# Mutating a minibinder against a DNA repair protein

Target, a DNA repair protein or one domain of it: MTDLFSPAPMDNILPYDGQVHDLGLVIDYPSPLFYNLVTELPWQADVVTLCGKTHTTTRQIVWMGDEGIDYRYAGHVRQTIPWTNTILSIKQHVEQQLSDIGIEASFNSCLLNYYPSGDDGMGYHADDEPELGAQPLIASLSLGATRKFVFKHKKTQDKVALNLESGQLIVMRGDTQTFWKHSIPKTKKVTEGRISLTFRRILTL

Starting minibinder, 72 residues: NDEANDPNTPAGRERRRKRREYRKMLRKLYAEFQAAVAQGLSKRQQRQFDRQFEELFKRYKAEVGDGAGDAQ

Computed backbone of the complex, before any changes:
Amino acid sequence: MTDLFSPAPMDNILPYDGQVHDLGLVIDYPSPLFYNLVTELPWQADVVTLCGKTHTTTRQIVWMGDEGIDYRYAGHVRQTIPWTNTILSIKQHVEQQLSDIGIEASFNSCLLNYYPSGDDGMGYHADDEPELGAQPLIASLSLGATRKFVFKHKKTQDKVALNLESGQLIVMRGDTQTFWKHSIPKTKKVTEGRISLTFRRILTL
Amino acid sequence: NDEANDPNTPAGRERRRKRREYRKMLRKLYAEFQAAVAQGLSKRQQRQFDRQFEELFKRYKAEVGDGAGDAQ
């Protein structure tokens, strides 16, 4: 409960069991930034191991982070590259946007996903790896095509959907990853590409 | 990397050349955009830059991105 001397929290998009806030459009010129990132970053196909078999996707990734940030994912070691000046500036801007609404964040990693078209998506998952801790604070910035983003509760199956636009920032915190999964459904209605920048803090030992 | 596919085909070499040229043009356009923002970008200039980025990227994707398995 917010007291008289605290900032009022932003409205929660989730009805229960987590907190997700929509900070709106926070990038002044999202279109030039999108095209710059698509052409400048060293995109690699994502590699997923399921049932002992390795698959590659048309979705592309870049993993950035502070020196020494690595983790093992699905039997695969993912190494970060150093921050580019552009992505570091975006990180600092996102941290400031969160600070302005009373959420303190210190991100040390960014996973960038490039979806070349609506033929690319991501199935339901939670960002619940042990390296993220019990209640991870995760900021997701969208650039490019507007895409549907769906939360689904792990037990009740309740759904909450957003249409994430170019320059839109959302933040997930509290118990969100414990109780909800999220997805970006494929759609033939979208032919243009989208980038997500997902800022997280990877815990170090 | 340029040698990852190991093709010395004329088509492979031309594709790599075009990729380098389009990346150079996009870098230059982005630098011009950033300079214009620093000097006070008008809404007309913004629309002009958005159009230029979109057109240049469409050409890049058409001439370079249709190659097999090369997303970079």
């Amino acid at each position: 409960m917010t007291d008289l001397f605290s900032p009022a929290p932003m409205d929660n998009i989730l009805p229960y069991d987590g907190q997700v806030h929509d900070l709106g459009l926070v990038i002044d010129y999202p279109s030039p930034l999108f095209y710059n990132l698509v052409t400048e970053l060293p995109w690699q196909a994502d590699v997923v191991t399921l049932c002992g078999k390795t698959h590659t996707t048309t979705r592309q990734i870049v993993w950035m982070g502070d020196e020494g940030i690595d983790y093992r994912y699905a039997g695969h070691v993912r190494q970060t590259i150093p921050w580019t000046n552009t992505i570091l500036s975006i990180k600092q801007h996102v941290e400031q946007q969160l600070s302005d609404i009373g959420i303190e964040a210190s991100f040390n990693s960014c996973l960038l996903n490039y979806y070349p078209s609506g033929d690319d998506g991501m199935g339901y998952h939670a960002d619940d790896e042990p390296e993220l801790g019990a209640q991870p604070l995760i900021a997701s910035l969208s650039l490019g095509a507007t895409r549907k983003f769906v939360f689904k509760h792990k037990k009740t199956q309740d759904k909450v959907a957003l249409n994430l636009e170019s320059g839109q920032l959302i933040v997930m915190r509290g118990d969100t990853q414990t109780f909800w999964k999220h997805s970006i459904p494929k759609t033939k209605k979208v032919t243009e590409g989208r980038i997500s920048l997902t800022f997280r803090r990877i815990l170090t030992l | 990397n340029d040698e990852a596919n190991d093709p010395n085909t004329p088509a492979g070499r031309e594709r790599r050349r075009k990729r380098r040229e389009y990346r150079k043009m996009l870098r230059k356009l982005y630098a011009e955009f950033q300079a214009a923002v620093a000097q006070g970008l008008s809404k007309r200039q913004q629309r002009q830059f958005d159009r230029q980025f979109e057109e240049l990227f469409k050409r890049y994707k058409a001439e370079v991105g249709d190659g097999a398995g090369d997303a970079q």

The site centred on a target helix running from Pro32 to Glu40, with Tyr29 in the loop before it. From binder helix 1, Arg23 hydrogen-bonded to the backbone of target Thr39, Leu26 rested on that threonine, and Arg27 formed a salt bridge with target Glu40. Binder Tyr30 covered target Pro32 and Asn36, while binder Phe33, Val37, Leu41 and Gln46 gathered around target Tyr29. From binder helix 2, Phe53 and Phe57 lay along target Pro32, Tyr35, Val38 and Thr39. Ala71, in the binder's tail, reached target Gln60.

All structures and binding outcomes here came from computed models of the interface, and none was measured. Each step mutated the incumbent, the best design up to that point.

## Step 1: D50L and F53M

D50L with F53M, compared with the starting design, was predicted to enhance affinity. In binder helix 2, Asp50 had only grazed target Ser31 and Pro32, whereas Leu50 settled against the proline ring. Met53 kept the phenylalanine's partners, target Pro32 and Tyr35.

The binder shifted, bringing its Tyr30 onto target Leu33 and its Glu54 onto target Tyr35. Target Tyr29 gained a hydrogen bond from binder Gln46 but lost binder Leu41. A flexible methionine may have let the helices seat better, though neither mutation was tested alone. Both were carried forward.

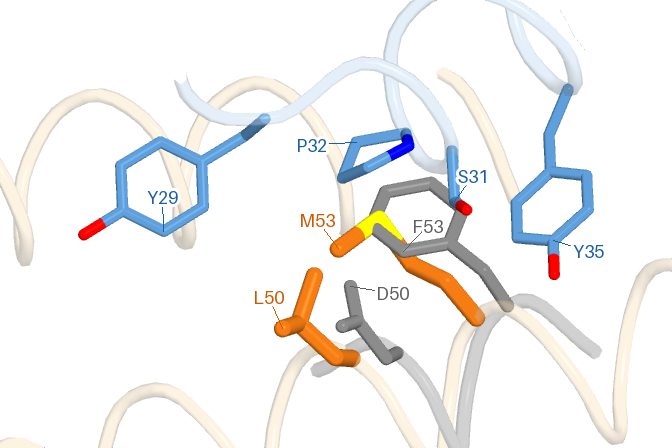
F53M and D50L beside target Tyr29, Ser31, Pro32 and Tyr35, with old side chains in gray, new ones in orange and target residues in blue. The close-ups each come from a single predicted structure, whose polar contacts are dashed; the text counts only contacts that most of the models share.

## Step 2: R19L and E54W

As for R19L with E54W, the binder ended up with far worse predicted binding. Arg19 in binder helix 1 had made no lasting contact, and Glu54 in helix 2 had leaned on target Tyr35. The variant could not be placed reliably, so its contacts were unknown. A bulky tryptophan may have crowded the tyrosine, but the two mutations could not be separated. The incumbent stayed.

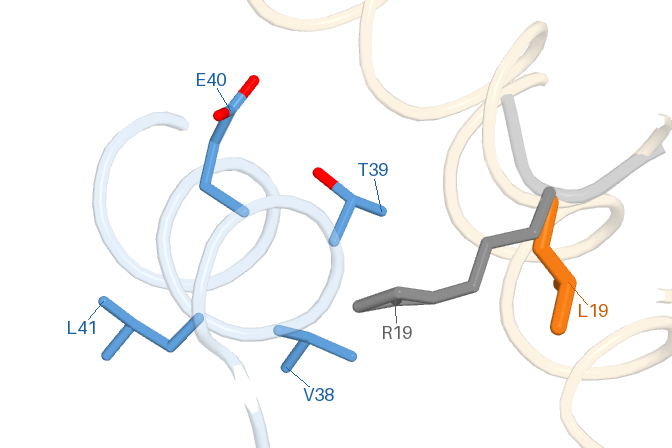
R19L near target Val38, Thr39, Glu40 and Leu41, overlaid on the earlier design's pose.

## Step 3: R27Q and F57W

Once R27Q and F57W were made, the binder was expected to grip far more loosely than the incumbent. Neutral Gln27 gave up the salt bridge to target Glu40 and hardly reached the surface. Trp57 still met target Phe34, Tyr35 and Val38, but no longer Thr39. Binder Glu54 also left target Tyr35, and Asp66 in the binder's tail left target Tyr114. Lost charge pairing, an oversized ring or both could have been responsible, and neither mutation was kept.

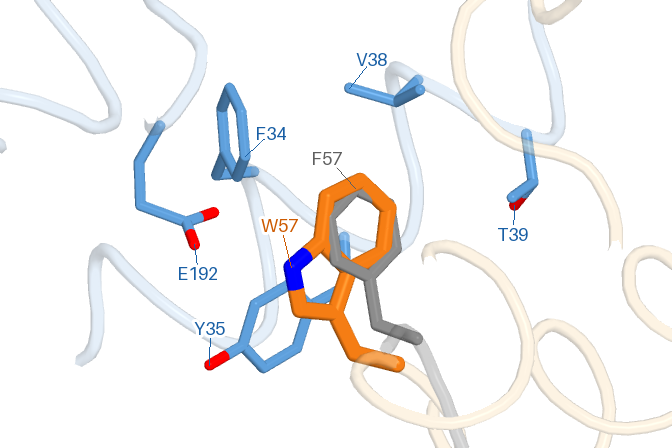
F57W with target Phe34, Tyr35, Val38 and Thr39.

## Step 4: R23L and E54L

With R23L and E54L present, the binder's modelled hold loosened sharply. Binder Arg23 had hydrogen-bonded to the backbone of target Thr39 and lain against Glu40, while binder Glu54 had touched target Tyr35. No dependable arrangement emerged for the variant, which was dropped. Backbone carbonyls at the end of a helix suit a donor such as arginine, and a leucine side chain cannot bond to them, which may explain part of the loss.

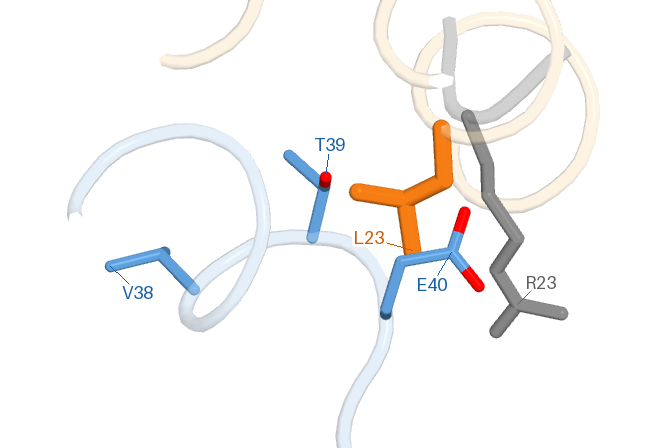
R23L superimposed on the earlier design's pose, beside target Val38, Thr39 and Glu40.

## Step 5: Y30M and Y60T

In terms of predicted binding, Y30M with Y60T was a large setback from the incumbent. Tyr30 in binder helix 1 had spanned target Pro32, Leu33 and Asn36, and Tyr60 in helix 2 had rested on target Thr39. The variant's position on the target was uncertain. Removing a broad ring from each helix plausibly cost too much packing surface, and both tyrosines were retained.

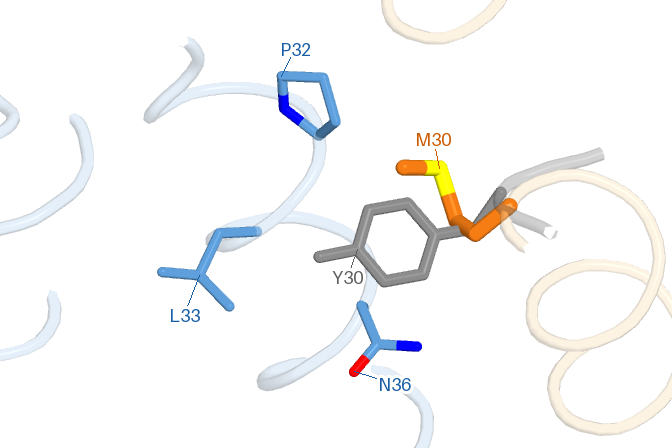
Y30M overlaid on the earlier design's pose, with target Pro32, Leu33 and Asn36.

## Step 6: R27H and D66E

For R27H with D66E, the predicted call was greatly reduced binding. His27 still touched target Glu40, but a hydrogen bond replaced the salt bridge. Glu66 reproduced the aspartate's contacts, hydrogen-bonding to Tyr114 on a target strand and lying against it and nearby Pro116. Histidine is shorter than arginine and mostly uncharged, so the missing charge pair seemed the likelier cause, although it was not isolated. The pair was discarded.

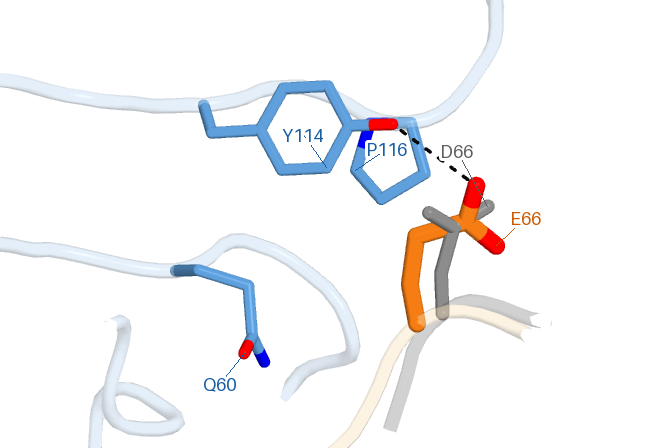
D66E with target Gln60, Tyr114 and Pro116.

## Step 7: Y60M and A71R

Y60M with A71R, compared with the incumbent, was predicted to reduce affinity substantially. Met60 stayed on target Thr39, and binder position 71 had no stable partner before or after. The binder moved, with its Ala68 meeting target Gln60 and Tyr114, its Asp66 trading target Pro116 for Val38, and its Phe57 leaving target Phe34. These mixed changes did not clearly explain so large a loss. The incumbent remained.

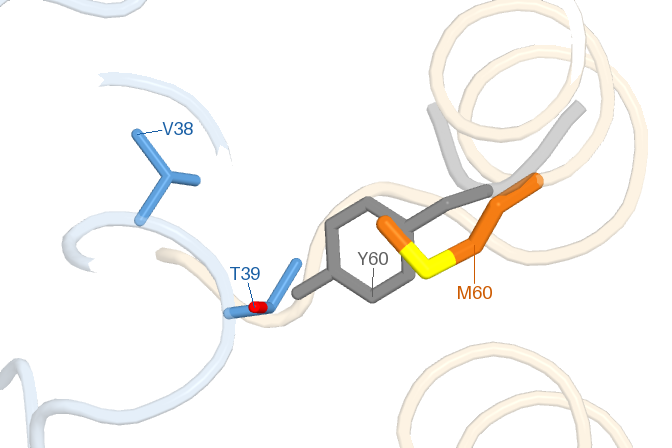
Y60M beside target Val38 and Thr39.

## Step 8: L50E

As for L50E, the binder ended up binding better in the prediction, and the variant became the incumbent. Glu50 lay against target Pro32 as leucine had. Binder Leu41 returned to target Tyr29, while binder Gln46 lost its hydrogen bond there. Glutamate may suit this spot because its methylene groups can reach the proline, which the shorter aspartate scarcely did, while its charged tip remains in water.

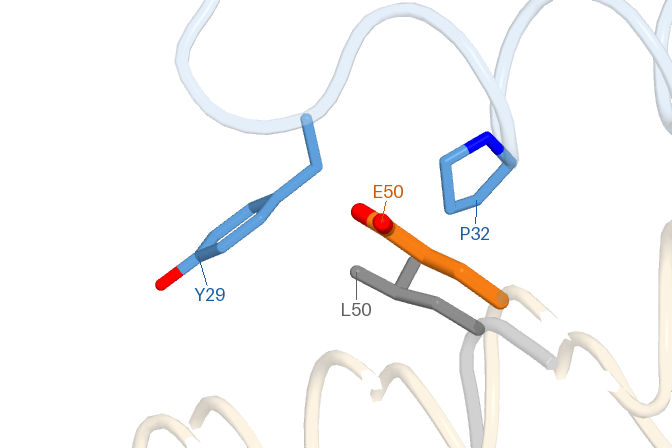
L50E with target Tyr29 and Pro32.

## Step 9: D66N

Once D66N was made, the binder was expected to grip about as tightly as the incumbent. Asp66 had made a backbone hydrogen bond with target Gln60, bonded to Tyr114, and lain against Tyr114 and Pro116. Asn66 held none of these steadily, which suggested that the tail contacts contributed little. The mutation was not adopted.

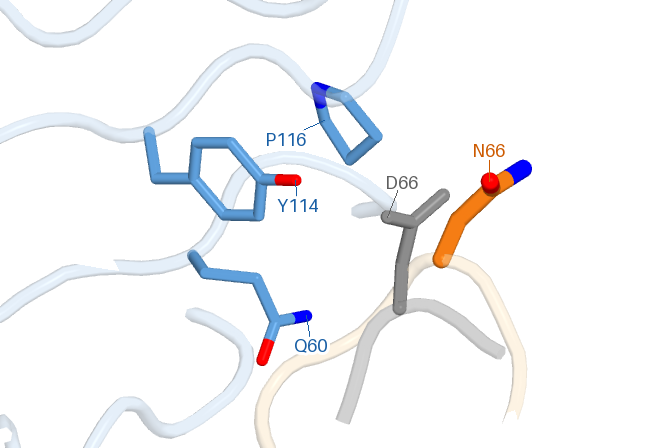
D66N near target Gln60, Tyr114 and Pro116.

## Step 10: M53L and E54V

With M53L and E54V in place, the computed hold loosened greatly. Met53 had bridged target Pro32 and Tyr35, but Leu53 reached only the proline. Val54 kept the glutamate's contact with target Tyr35. Binder Arg23 also slipped off target Glu40, and binder Phe57 off target Phe34. Two shorter, branched side chains may have fitted poorly around the tyrosine, and valine is also a weak helix former. Both were rejected.

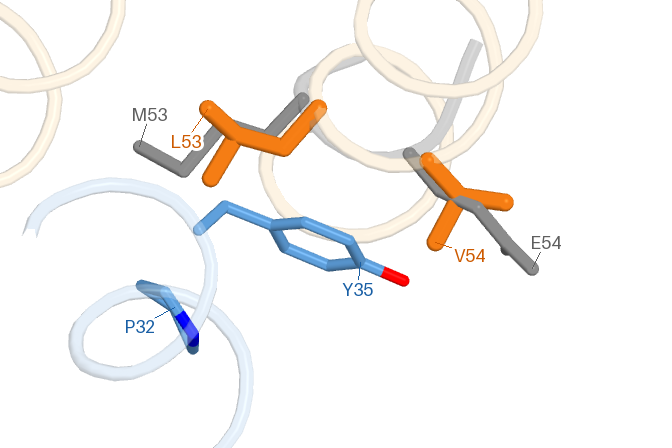
M53L and E54V with target Pro32 and Tyr35.

## Step 11: Y30Q and K61G

In terms of modelled binding, Y30Q with K61G fell far behind the incumbent. Gln30 touched target Pro32 and hydrogen-bonded to its backbone, but gave up Leu33 and Asn36. Lys61 had only brushed target Tyr114 and Pro116, and Gly61 had no regular partner. The binder repositioned, its Tyr22 bonding to target Thr39 as its Glu50 and Glu54 left target Pro32 and Tyr35. The new hydrogen bonds apparently could not offset the missing ring, a glycine-weakened helix 2, or both. Neither mutation was kept.

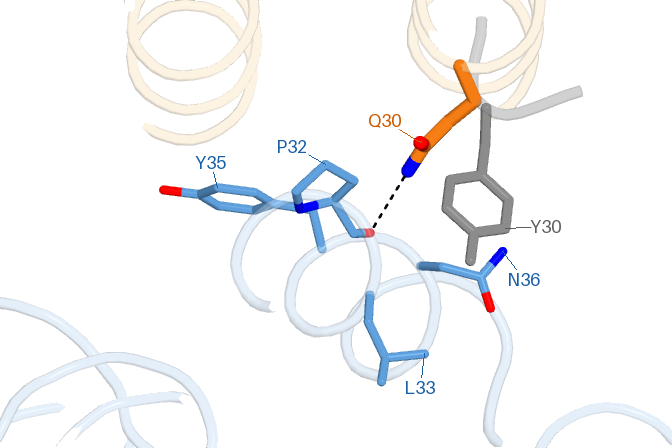
Y30Q among target Pro32, Leu33, Tyr35 and Asn36.

## Step 12: N8K and L26M

For N8K with L26M, the predicted call was enhanced binding. Position 8, in a binder loop, had no persistent contact in either form. Leu26 in helix 1 had touched only target Thr39, whereas Met26 also reached Tyr35. Binder Arg19 gained a hydrogen bond to the backbone of target Leu41, while target Thr39 lost its bond from binder Arg23 and its contact with binder Phe57.

Methionine's longer reach toward the aromatic ring offered a plausible explanation, though an effect of the added lysine could not be excluded. Both mutations entered the incumbent.

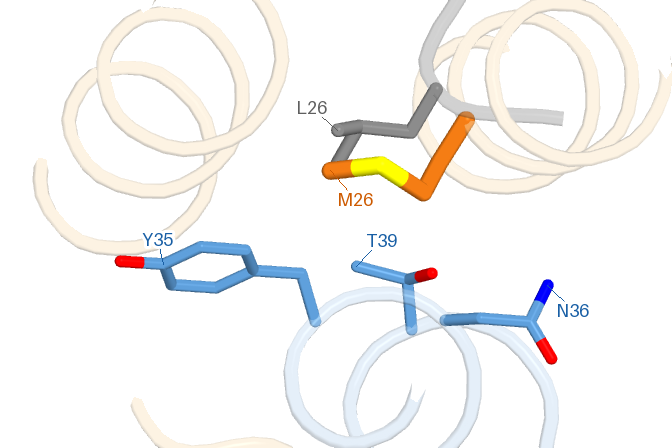
L26M with target Tyr35, Asn36 and Thr39.

## Step 13: Q46L and D66N

Q46L with D66N, compared with the incumbent, was predicted to preserve affinity. Leu46 in binder helix 2 took over the glutamine's contact with target Tyr29, although binder Leu41 drew away from that ring. Asn66 kept target Pro116 but lost Tyr114. Neither the amide at 46 nor the charge at 66 appeared essential, and the incumbent stood.

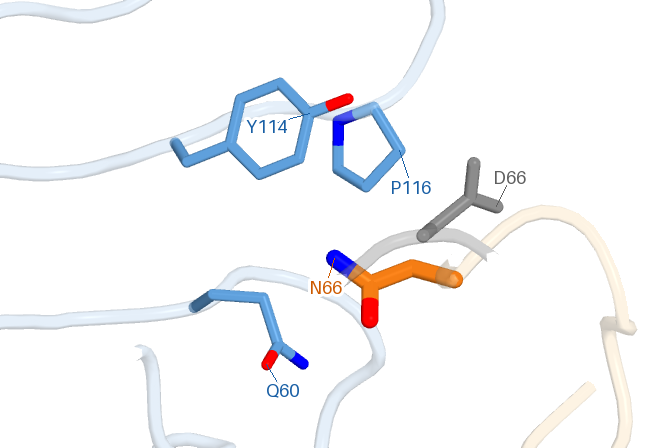
D66N beside target Gln60, Tyr114 and Pro116.

## Step 14: Y30F

As for Y30F, the modelled binder ended up binding about as well as before. Phe30 covered target Pro32, Leu33 and Asn36 just as tyrosine had. This single mutation removed only the hydroxyl, implying that the ring did the useful work. With no gain, Tyr30 stayed.

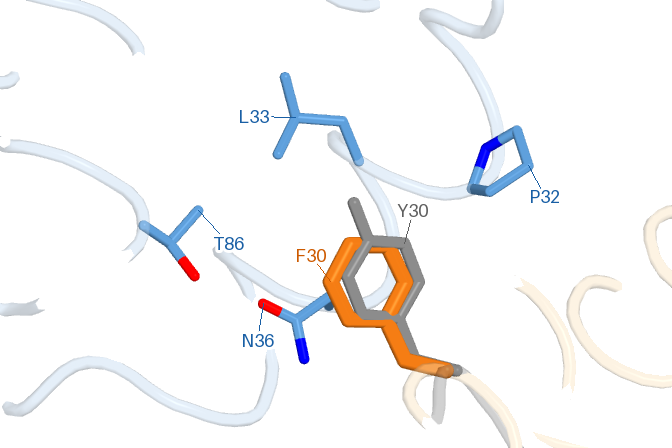
Y30F with target Pro32, Leu33, Asn36 and Thr86.

## Step 15: R23T and F33K

Once R23T and F33K were made, the predicted grip was far looser than the incumbent's. Binder Arg23 had lain along target Thr39 and Glu40, and binder Phe33 against target Tyr29 and Pro32. The variant yielded no trustworthy placement and was set aside. Shortening one side chain and putting a charge among the rings may have weakened both ends of the helix 1 contact at once.

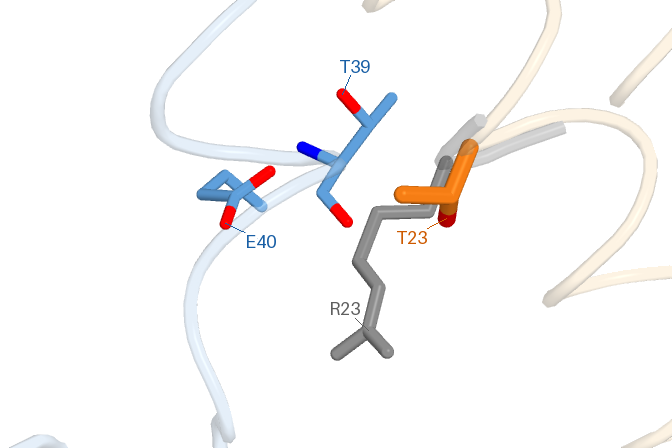
R23T superimposed on the earlier design's pose, near target Thr39 and Glu40.

## Step 16: F33V and E54K

With F33V and E54K present, the binder's hold was computed to loosen. Val33 still touched target Tyr29 and Pro32, and Lys54 still touched target Tyr35, but their neighbours rearranged. Binder Val37 left target Tyr29, binder Phe57 left target Phe34, and binder Glu50 traded target Pro32 for a hydrogen bond to Ser31. Binder Gln46 gained a backbone hydrogen bond with target Tyr29. Thinner packing around the small valine or the charge reversal could have caused the decline. The pair was dropped.

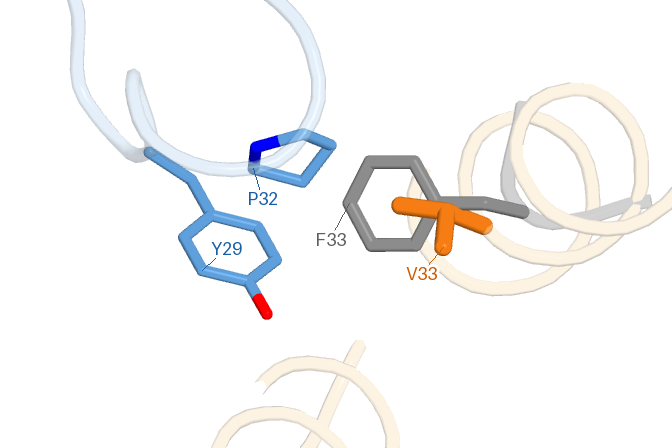
F33V beside target Tyr29 and Pro32.

## Step 17: E54I and Y60R

In terms of predicted binding, E54I with Y60R was neither a gain nor a loss. Ile54 remained on target Tyr35 and Arg60 on target Thr39. Binder Glu50 and Ala68 picked up target Ser31 and Gln60, while binder Arg19, Phe57 and Asp66 lost target Leu41, Phe34 and Pro116, respectively. Neither Glu54 nor Tyr60 therefore seemed indispensable, a caution against blaming earlier paired losses simply on their removal. The incumbent was unchanged.

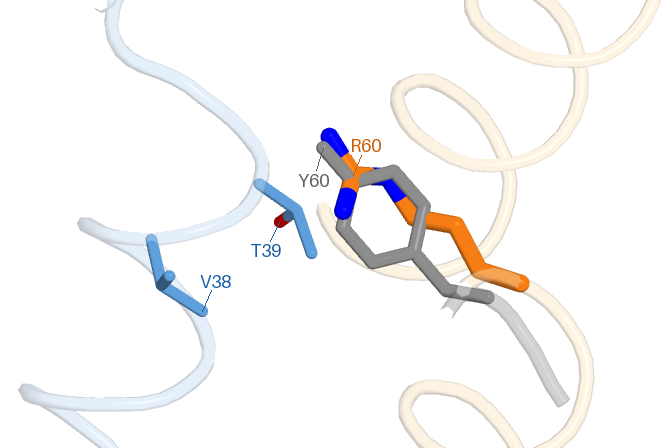
Y60R with target Val38 and Thr39.

## The final design: N8K, L26M, D50E and F53M

The best design overall arose at step 12. It was predicted to bind far better than the start, and its interface was modelled with confidence.

Final sequence: NDEANDPKTPAGRERRRKRREYRKMMRKLYAEFQAAVAQGLSKRQQRQFERQMEELFKRYKAEVGDGAGDAQ

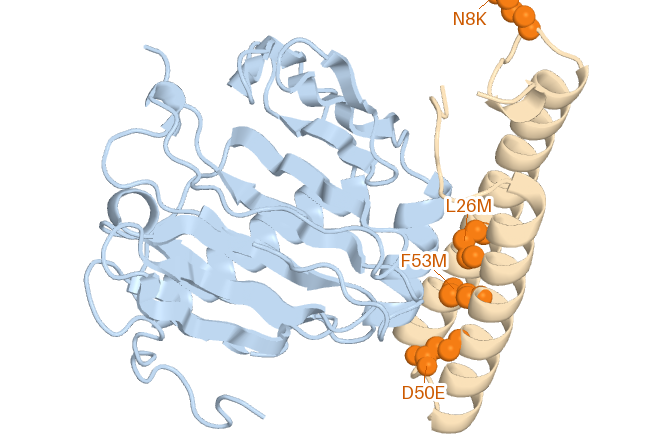
The final complex, with the target in pale blue, the binder in pale orange and side chains that differ from the start as orange spheres.

## What the target wants from a binder

The predictions favored aromatic and flexible nonpolar side chains along the target helix. Binder position 30 suited tyrosine or phenylalanine over target Pro32, Leu33 and Asn36. The best design kept Phe33 against target Tyr29 and Pro32, and Phe57 against target Phe34, Tyr35 and Val38. Methionines at binder positions 26 and 53 both reached target Tyr35, although each arrived with a second mutation.

Around that core, the predictions favored long, charged binder residues: Arg27 paired with target Glu40, and Arg19 and Arg23 near the end of the target helix. Glutamate over leucine at binder position 50 was the only gain traced to a single mutation. Binder positions 46 and 66 tolerated some change, as did 54 and 60 when given isoleucine and arginine together.

The predictions disfavored variants that lost the ring at binder position 30 or 33, replaced Arg23 or Arg27, enlarged Phe57 to tryptophan, or put shorter branched residues at both 53 and 54. All of those warnings came from paired mutations, so they applied most firmly to the combinations tried.